# Tuning a nanobody against a selenoprotein W-related protein

The target, a selenoprotein W-related protein from Alicyclobacillus: MADGVSLRIEYCTSCGFLSVAMRVAEELLNRYRSGIAKLVFVPHFGDGSFDVYLDDECIFSKHEQGRFPERMEICEILEPYIRLI

The starting nanobody: QVQLQESGGGLVQAGGSLRLSCAASGSISRFNVVGWYRQAPGKQRELVAAILRLGNTAYANSVKGRFTISRDNAANTVYLQMNSLKPEDTAVYYCNVLGYSAREGRLDYWGQGTQVTVSS

This is the structural model for those sequences.
Amino acid sequence: MADGVSLRIEYCTSCGFLSVAMRVAEELLNRYRSGIAKLVFVPHFGDGSFDVYLDDECIFSKHEQGRFPERMEICEILEPYIRLI
Amino acid sequence: QVQLQESGGGLVQAGGSLRLSCAASGSISRFNVVGWYRQAPGKQRELVAAILRLGNTAYANSVKGRFTISRDNAANTVYLQMNSLKPEDTAVYYCNVLGYSAREGRLDYWGQGTQVTVSS
């Protein structure tokens, strides 16, 4: 059986970033359904982080980008990549 | 607005190598994914390789182990190193960049393509 991808969202829960994490998760799960094998949430405290990982490789970092992901942005990033794996 | 220009294509014997370049007229560091696509005569365009902003790469099964995508953000250039070329790799190769911003929405630019011909 083909395995789906593994996704992880690490977010500063004490900073109030949970709602953004849930929005990104909903977008991913709605779009890729059976293509996602697991989606893991890792809360952080006090560090201002928001990072998205695909198979343990970072694909979006708030620190580097200076912003949160836009609506559907993570899906757009992943589409060509997921098609190839 | 960004313009892309591919180069480095040509005629090569099977088993040979080529390095394709995709020069951008502006910064490519802000694009979330860069892809190389190819289209052979009479076939649909297919995705060959992708590289994400933070460096993750992926390849079509037909080219794994032979092709390597890379990017040089300082030079605003993306590369496709193609080794062990086969006649089946004959196609026009296109680069594509995709980005997203709140102000402009989806940013999706394509080059004009460069021909790769692999002779047996």
């Amino acid at each position: 059986m083909a395995d789906g991808v593994s996704l992880r969202i690490e977010y500063c829960t004490s900073c109030g970033f949970l709602s953004v994490a849930m929005r990104v998760a909903e977008e991913l799960l709605n779009r890729y359904r059976s293509g996602i094998a697991k989606l893991v949430f890792v809360p952080h405290f006090g560090d201002g982080s928001f990072d998205v990982y695909l198979d343990d490789e970072c694909i979006f970092s708030k620190h580097e980008q200076g912003r949160f992901p836009e609506r559907m942005e993570i899906c757009e990033i992943l589409e060509p990549y997921i098609r190839l794996i | 607005q960004v313009q892309l220009q591919e180069s480095g294509g040509g005629l090569v014997q099977a088993g040979g190598s080529l390095r394709l370049s995709c020069a951008a007229s502006g910064s490519i560091s802000r694009f979330n994914v860069v892809g190389w696509y190819r289209q052979a005569p009479g076939k649909q365009r297919e995705l060959v390789a992708a590289i994400l902003r933070l460096g993750n790469t992926a390849y079509a099964n037909s080219v794994k182990g032979r092709f390597t995508i890379s990017r040089d953000n300082a030079a605003n250039t993306v590369y496709l190193q193609m080794n062990s070329l086969k006649p089946e790799d004959t196609a026009v190769y296109y680069c594509n960049v995709l980005g997203y911003s709140a102000r402009e929405g989806r940013l999706d630019y394509w080059g004009q393509g460069t021909q790769v011909t692999v002779s047996s």

The site combined a strand region (target Leu54, Glu57 and Ile59) with a helical surface, acidic at Glu64, Glu73 and Glu76 and largely nonpolar at Ile77, Pro80, Tyr81 and Leu84. The binder's CDR2 loop spanned the strand region and Tyr81, CDR1 met Ile77 and Pro80, and CDR3 faced Glu73 and Glu76.

Nothing here was made or measured; all structures and binding effects were computed. Residues are numbered sequentially along each chain. Every change was made in the binder, and each mutant was compared with the parent sequence, the best design up to that point.

## 1. N56D+A58G+Y59M

Binding was modelled for N56D+A58G+Y59M, which hurt it severely. No reliable pose emerged. In the parent, Asn56 hydrogen-bonded to target Glu57, Ala58 packed against target Tyr81 and Leu84, and Tyr59 was peripheral. Aspartate may have repelled Glu57, while glycine removed a packing methyl group.

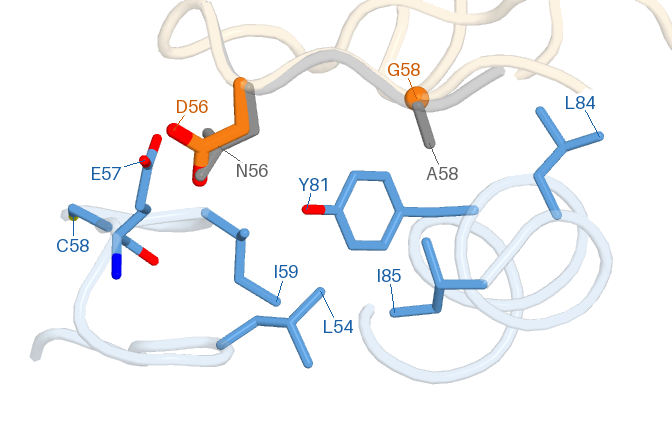
N56D+A58G laid onto the parent's pose near target Glu57, Tyr81 and Leu84, with old side chains gray, new ones orange and target residues blue. Throughout, dashed lines are the polar contacts of just the one model drawn; the text counts only contacts that most of the models share.

## 2. L52T+N56P

As a result of L52T+N56P, much predicted affinity was lost. The mutant could not be placed confidently. Threonine offered less nonpolar surface than Leu52, which had contacted target Ile59, Ile77 and Tyr81, and proline could not reproduce Asn56's hydrogen bond. Either might have unsettled CDR2.

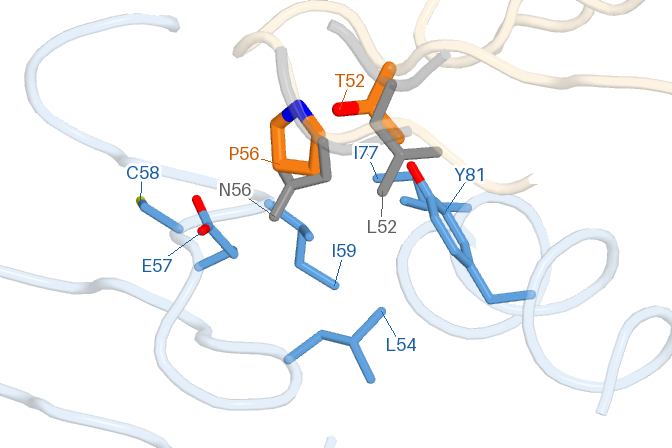
L52T+N56P near target Glu57, Ile59, Ile77 and Tyr81.

## 3. A50Y+A58T+L98S

Once A50Y+A58T+L98S was introduced, the binder became far weaker in the model. Its pose was uncertain. Enlarging two alanines near target Leu84 may have crowded the interface, while serine shortened a CDR3 side chain that had rested on target Glu76.

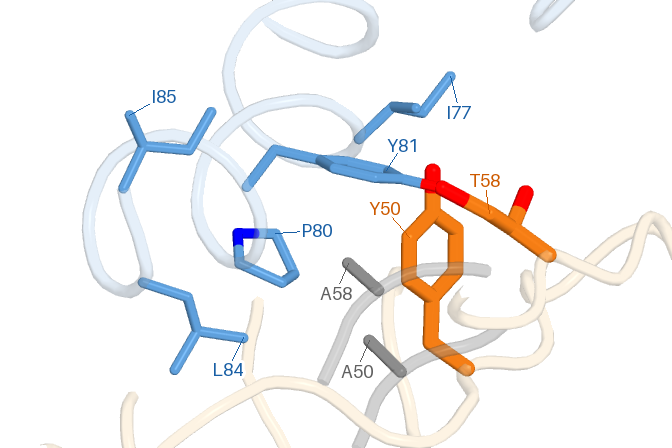
A50Y+A58T near target Pro80, Tyr81 and Leu84.

## 4. A58M

Relative to the parent sequence, A58M was predicted to bind worse. Met58 retained contact with target Tyr81 but lost Leu84, and the binder adopted a different pose. This single change suggested that the original arrangement left little room at position 58.

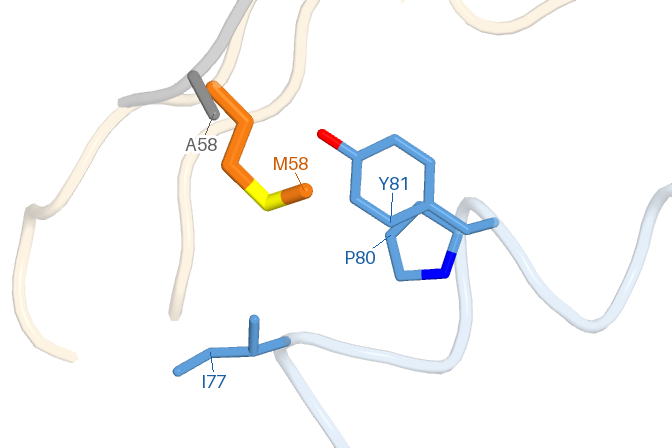
A58M near target Ile77, Pro80 and Tyr81, with the parent laid onto the new pose.

## 5. L54G+N56L

The L54G+N56L mutant was expected to bind more avidly than its parent, and replaced it. Glycine gave up the leucine's packing on target Cys58, Ile59 and Phe60. Leu56 traded a hydrogen bond for packing against target Leu54 and Glu57, retaining Tyr81. The new nonpolar contact or glycine's backbone freedom may have seated CDR2 better.

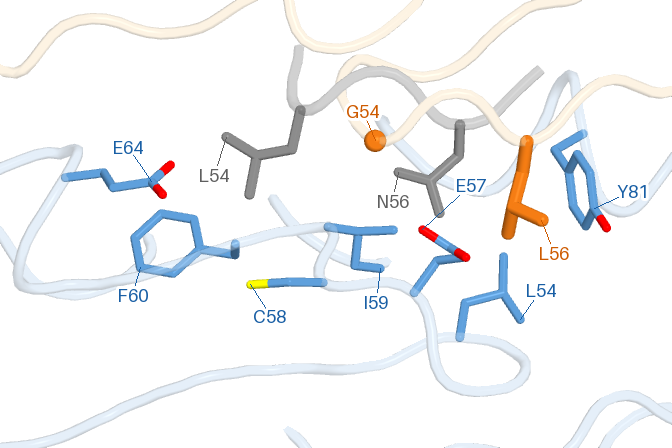
L54G+N56L near target Leu54, Glu57, Ile59 and Tyr81.

## 6. L52G+L98F

Binding was modelled for L52G+L98F, which weakened it. Position 52 exchanged side-chain packing on target Tyr81 for a backbone hydrogen bond, while Phe98 added target Ile77 to its Glu76 contact. The lost packing at 52 plausibly outweighed both additions, and the parent was retained.

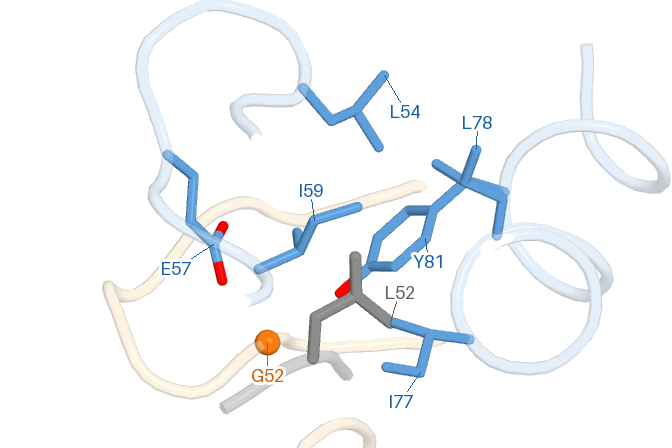
L52G near target Ile59, Ile77 and Tyr81.

## 7. L56Y+T57S

With L56Y+T57S, predicted affinity was neither gained nor lost, so the parent stayed. Tyr56 kept the leucine's contacts, reached target Asp55 and made hydrogen bonds to target Asp56 and Glu57. Ser57 remained peripheral. Binder Arg53 switched from target Gln65 to a salt bridge with Glu64. The richer network brought no evident advantage.

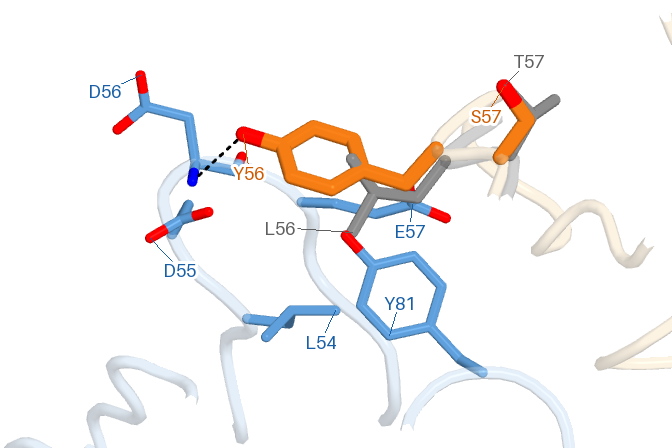
L56Y+T57S near target Leu54, Asp55, Asp56, Glu57 and Tyr81.

## 8. Y59S+Y100F+A102T

Once Y59S+Y100F+A102T was introduced, the binder became tighter in the model, and this mutant became the parent. Phe100 lost the tyrosine's hydrogen bond to target Glu76 but extended its packing to target Glu70 and Ile77. Thr102 formed hydrogen bonds with Glu70, where alanine had made little contact. Ser59 only grazed target Leu84, so the CDR3 changes seemed the likelier contributors.

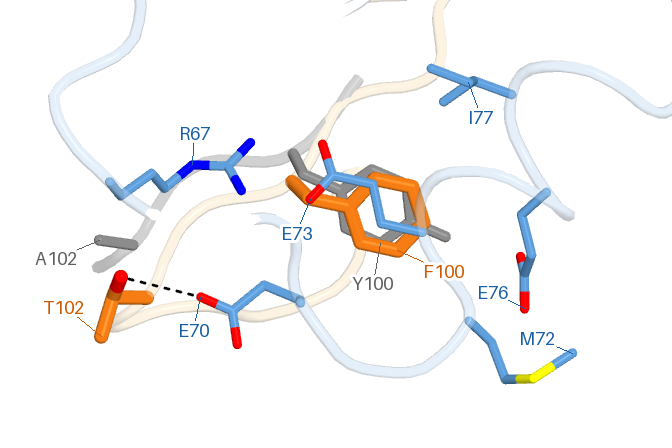
Y100F+A102T near target Arg67, Glu70, Glu73, Glu76 and Ile77.

## 9. L98F

Relative to the parent sequence, L98F was predicted to bind better, and it was kept. Local contacts did not explain this: Phe98 touched target Glu76 but lost Ile77. Elsewhere, the backbones of binder Gly54 and Leu56 gained hydrogen bonds to target Glu57, and binder Arg53 paired with target Glu64, suggesting a resettled interface. The result also implicated L52G in mutant 6, although that parent differed.

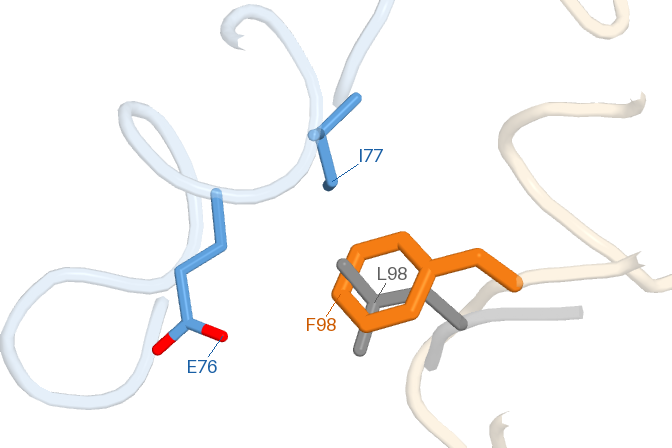
L98F beside target Glu76 and Ile77.

## 10. F100Y+R106S

The F100Y+R106S mutant was expected to bind far less avidly than its parent. Ser106 could not maintain arginine's salt bridge with target Glu76, and Tyr100 shifted from target Glu76 and Ile77 toward Glu70. Binder Thr102, which in the parent engaged target Gln65 and Arg67, also lost contacts. CDR3 thus appeared to loosen at several points.

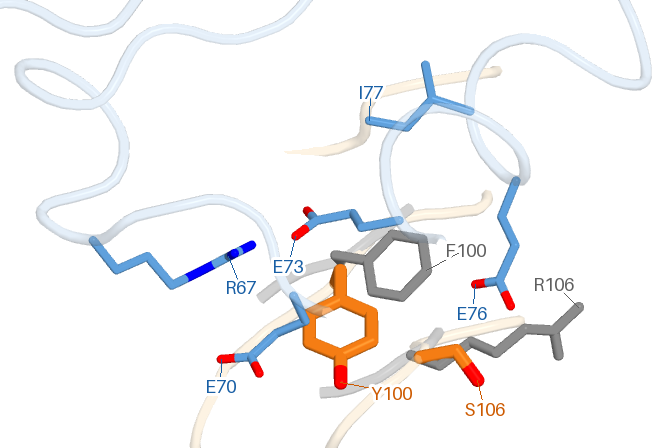
F100Y+R106S near target Glu70, Glu73, Glu76 and Ile77.

## 11. S59R+T102I

Binding was modelled for S59R+T102I, which hurt it greatly. Arg59, like serine, scarcely reached target Leu84. Ile102 lacked a hydroxyl and lost threonine's hydrogen bonds to target Arg67 and the Gln65 backbone. That loss offered the more direct explanation.

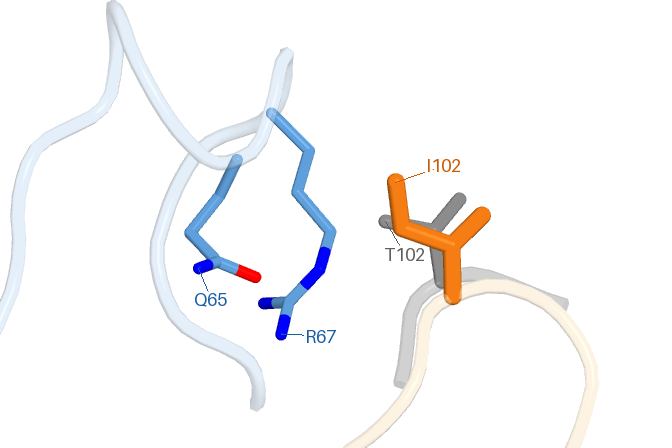
T102I beside target Gln65 and Arg67.

## 12. R53D+F100Y

As a result of R53D+F100Y, predicted affinity fell steeply. Asp53 replaced a salt bridge to target Glu64 with an encounter between like charges. Tyr100 hydrogen-bonded to target Arg67 and Glu76 but again left Ile77, and binder Thr102 lost its hydrogen bonds. Both changes could have contributed.

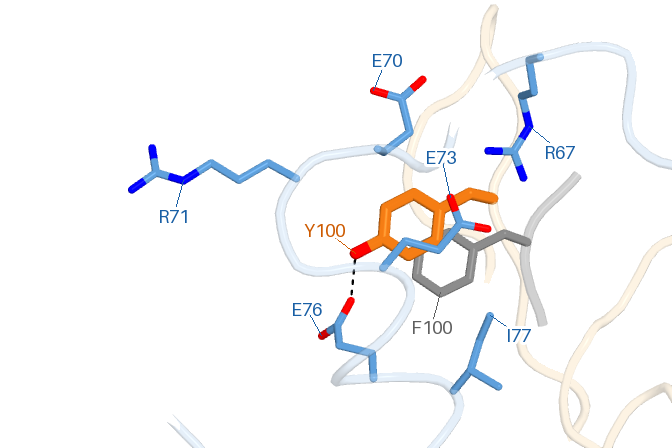
F100Y near target Arg67, Glu70, Glu73, Glu76 and Ile77.

## 13. L52K+G54S+A58I

Once L52K+G54S+A58I was introduced, the model indicated a much weaker binder. No dependable pose was found. Lysine brought charge to a position that had packed on target Tyr81, serine restricted a glycine whose backbone bonded to target Glu57, and isoleucine added bulk at the apparently cramped position 58.

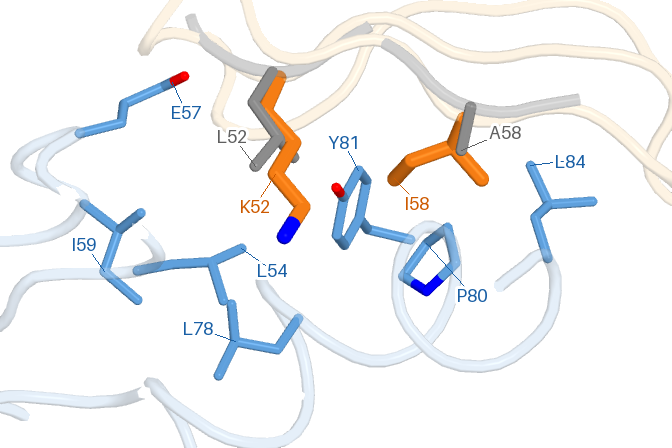
L52K+A58I laid onto the parent's pose near target Glu57, Tyr81 and Leu84.

## 14. V34I+L52M

Relative to the parent sequence, V34I+L52M was predicted to bind better, and it became the new parent. Met52 kept target Tyr81 and exchanged Glu57 for the nonpolar target Leu54, a reasonable match for its flexible hydrophobic chain. Binder Gly55 gained a backbone hydrogen bond to Glu57, and binder Ala58 reached target Ile85. Position 34 in CDR1 made no stable target contact, though an indirect effect remained possible.

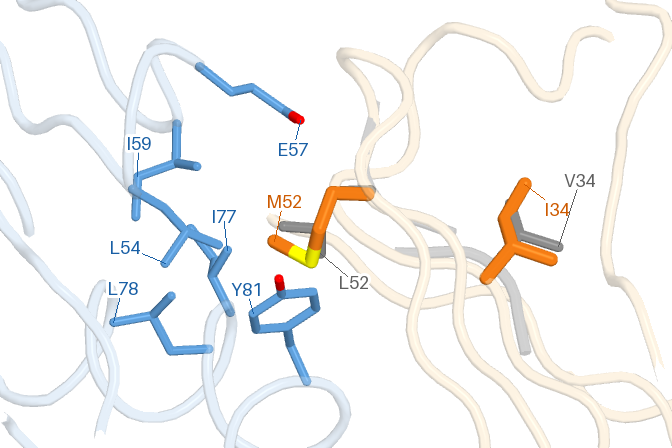
V34I+L52M with target Leu54, Glu57 and Tyr81.

## 15. M52S

The M52S mutant was expected to bind much less avidly than its parent. Ser52 hydrogen-bonded to target Glu57 and, through its backbone, to Tyr81, but methionine's packing on target Leu54 and Tyr81 vanished. Several neighbouring CDR2 contacts went too. As a single change, this argued that polar bonds could not replace hydrophobic bulk here.

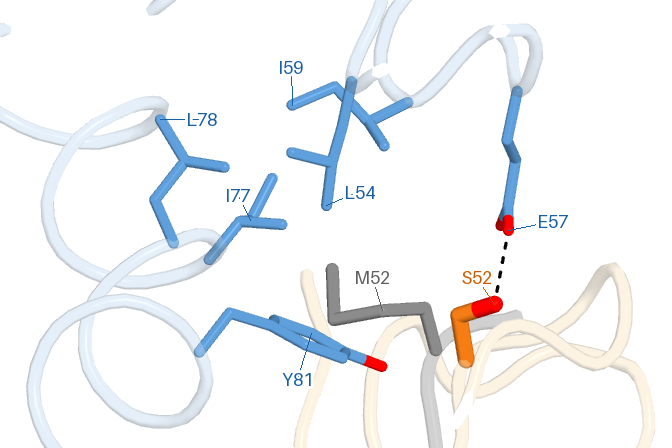
M52S near target Leu54, Glu57 and Tyr81.

## 16. T57S

Binding was modelled for T57S, which neither helped nor hurt it. Both residues merely brushed target Tyr81, so the missing methyl group apparently mattered little, even though binder Ala58 lost touch with target Ile85. The parent was retained.

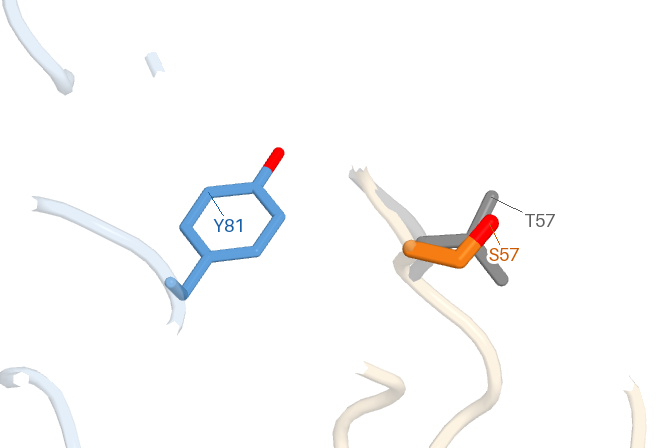
T57S beside target Tyr81.

## 17. G54Y+F100L

With G54Y+F100L, a large amount of predicted affinity was lost. Tyr54 reached target Cys58, Ile59 and Glu64 but gave up glycine's backbone bond to Glu57, and other CDR2 packing was lost. Leu100 retained target Glu73 and Glu76 without reaching Ile77. The new tyrosine contacts apparently could not compensate.

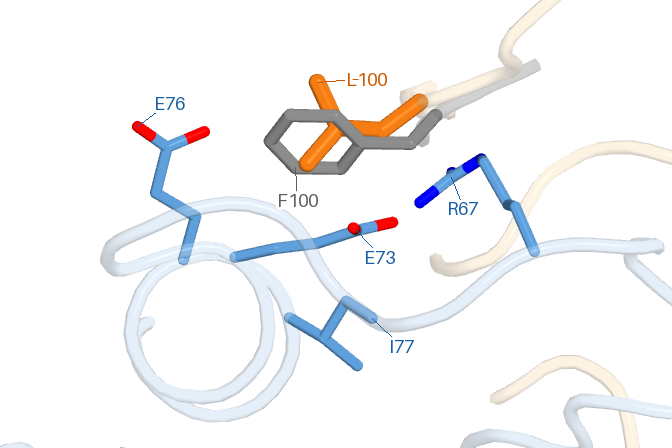
F100L near target Glu73, Glu76 and Ile77.

## 18. G54K+R106N

Once G54K+R106N was introduced, the binder became far weaker in the model. Lys54 preserved the backbone bond to target Glu57 and added a salt bridge to Glu64, while Asn106 lost the one to Glu76. Binder Ala50, Met52 and Ala58 each shed a contact. Either the missing arginine or a disturbed CDR2 could have been responsible.

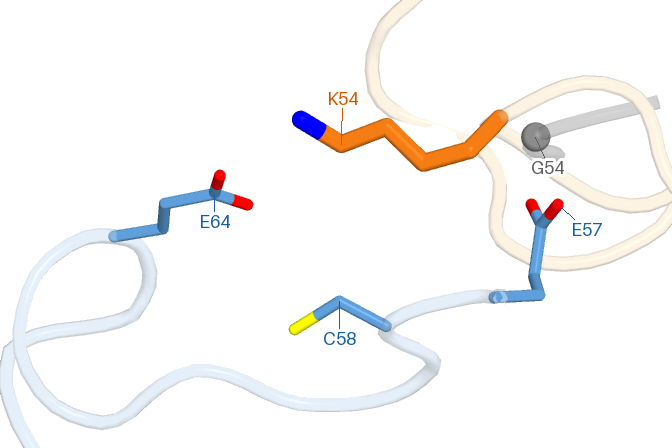
G54K near target Glu57, Cys58 and Glu64.

## 19. A50I+L56F+F100Q

Relative to the parent sequence, A50I+L56F+F100Q was predicted to bind far worse. Ile50 added target Tyr81 and Leu84 to its Pro80 contact. Phe56 also reached Tyr81, while binder Met52 lost it, and positions 54 and 56 lost their backbone bonds to target Glu57. Polar Gln100 left target Glu76 and Ile77. Crowding in CDR2 may have compounded poorer CDR3 packing.

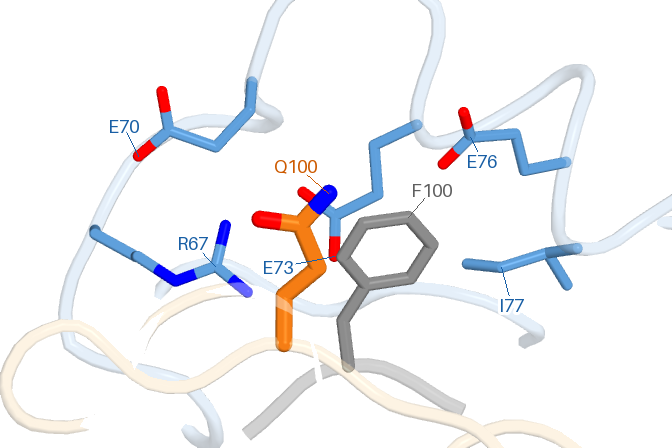
F100Q near target Glu70, Glu73, Glu76 and Ile77.

## What the predictions favored

The best design was mutant 14, which carried V34I+L52M+L54G+N56L+Y59S+L98F+Y100F+A102T. It had a confidently modelled interface and was predicted to bind far better than the starting nanobody.

Its sequence: QVQLQESGGGLVQAGGSLRLSCAASGSISRFNVIGWYRQAPGKQRELVAAIMRGGLTASANSVKGRFTISRDNAANTVYLQMNSLKPEDTAVYYCNVFGFSTREGRLDYWGQGTQVTVSS

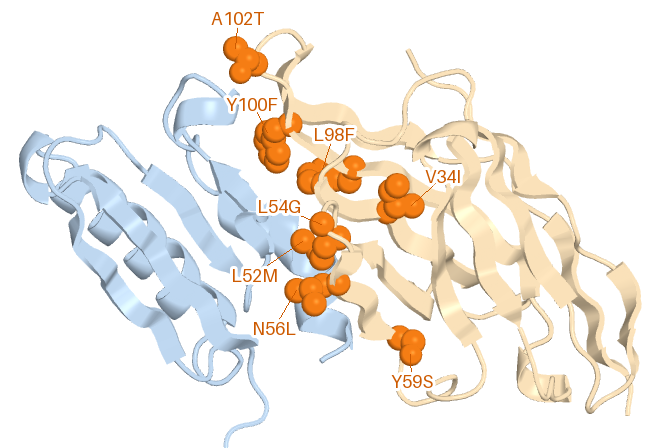
The final complex, with the target pale blue, the binder pale orange and side chains differing from the start as orange spheres.

In CDR2, the predictions favored a sizeable hydrophobic residue at 52 against target Leu54 and Tyr81, and leucine at 56, where tyrosine was also tolerated. Glycine at 54 accompanied backbone hydrogen bonds from binder residues 53 to 56 to target Glu57. Small alanines at 50 and 58 suited the surface around target Pro80, Tyr81 and Leu84, which binder Val33 and framework Leu47 helped cover.

In CDR3, they favored phenylalanine at 98 and 100, against target Glu76 and, for Phe100, also Glu73 and Ile77. Threonine at 102 supplied hydrogen bonds to target Gln65 and Arg67. Binder Arg53 and Arg106 complemented target Glu64 and Glu76. Most of these preferences were inferred from combined changes; those at 52, 58 and 98 also had support from single changes.

The predictions argued most directly against a small polar residue at 52 and bulk at 58. Less conclusively, they argued against enlarging Ala50 or Gly54, placing acidic residues beside the target's glutamates, and giving up Phe100, the Thr102 hydroxyl or either arginine.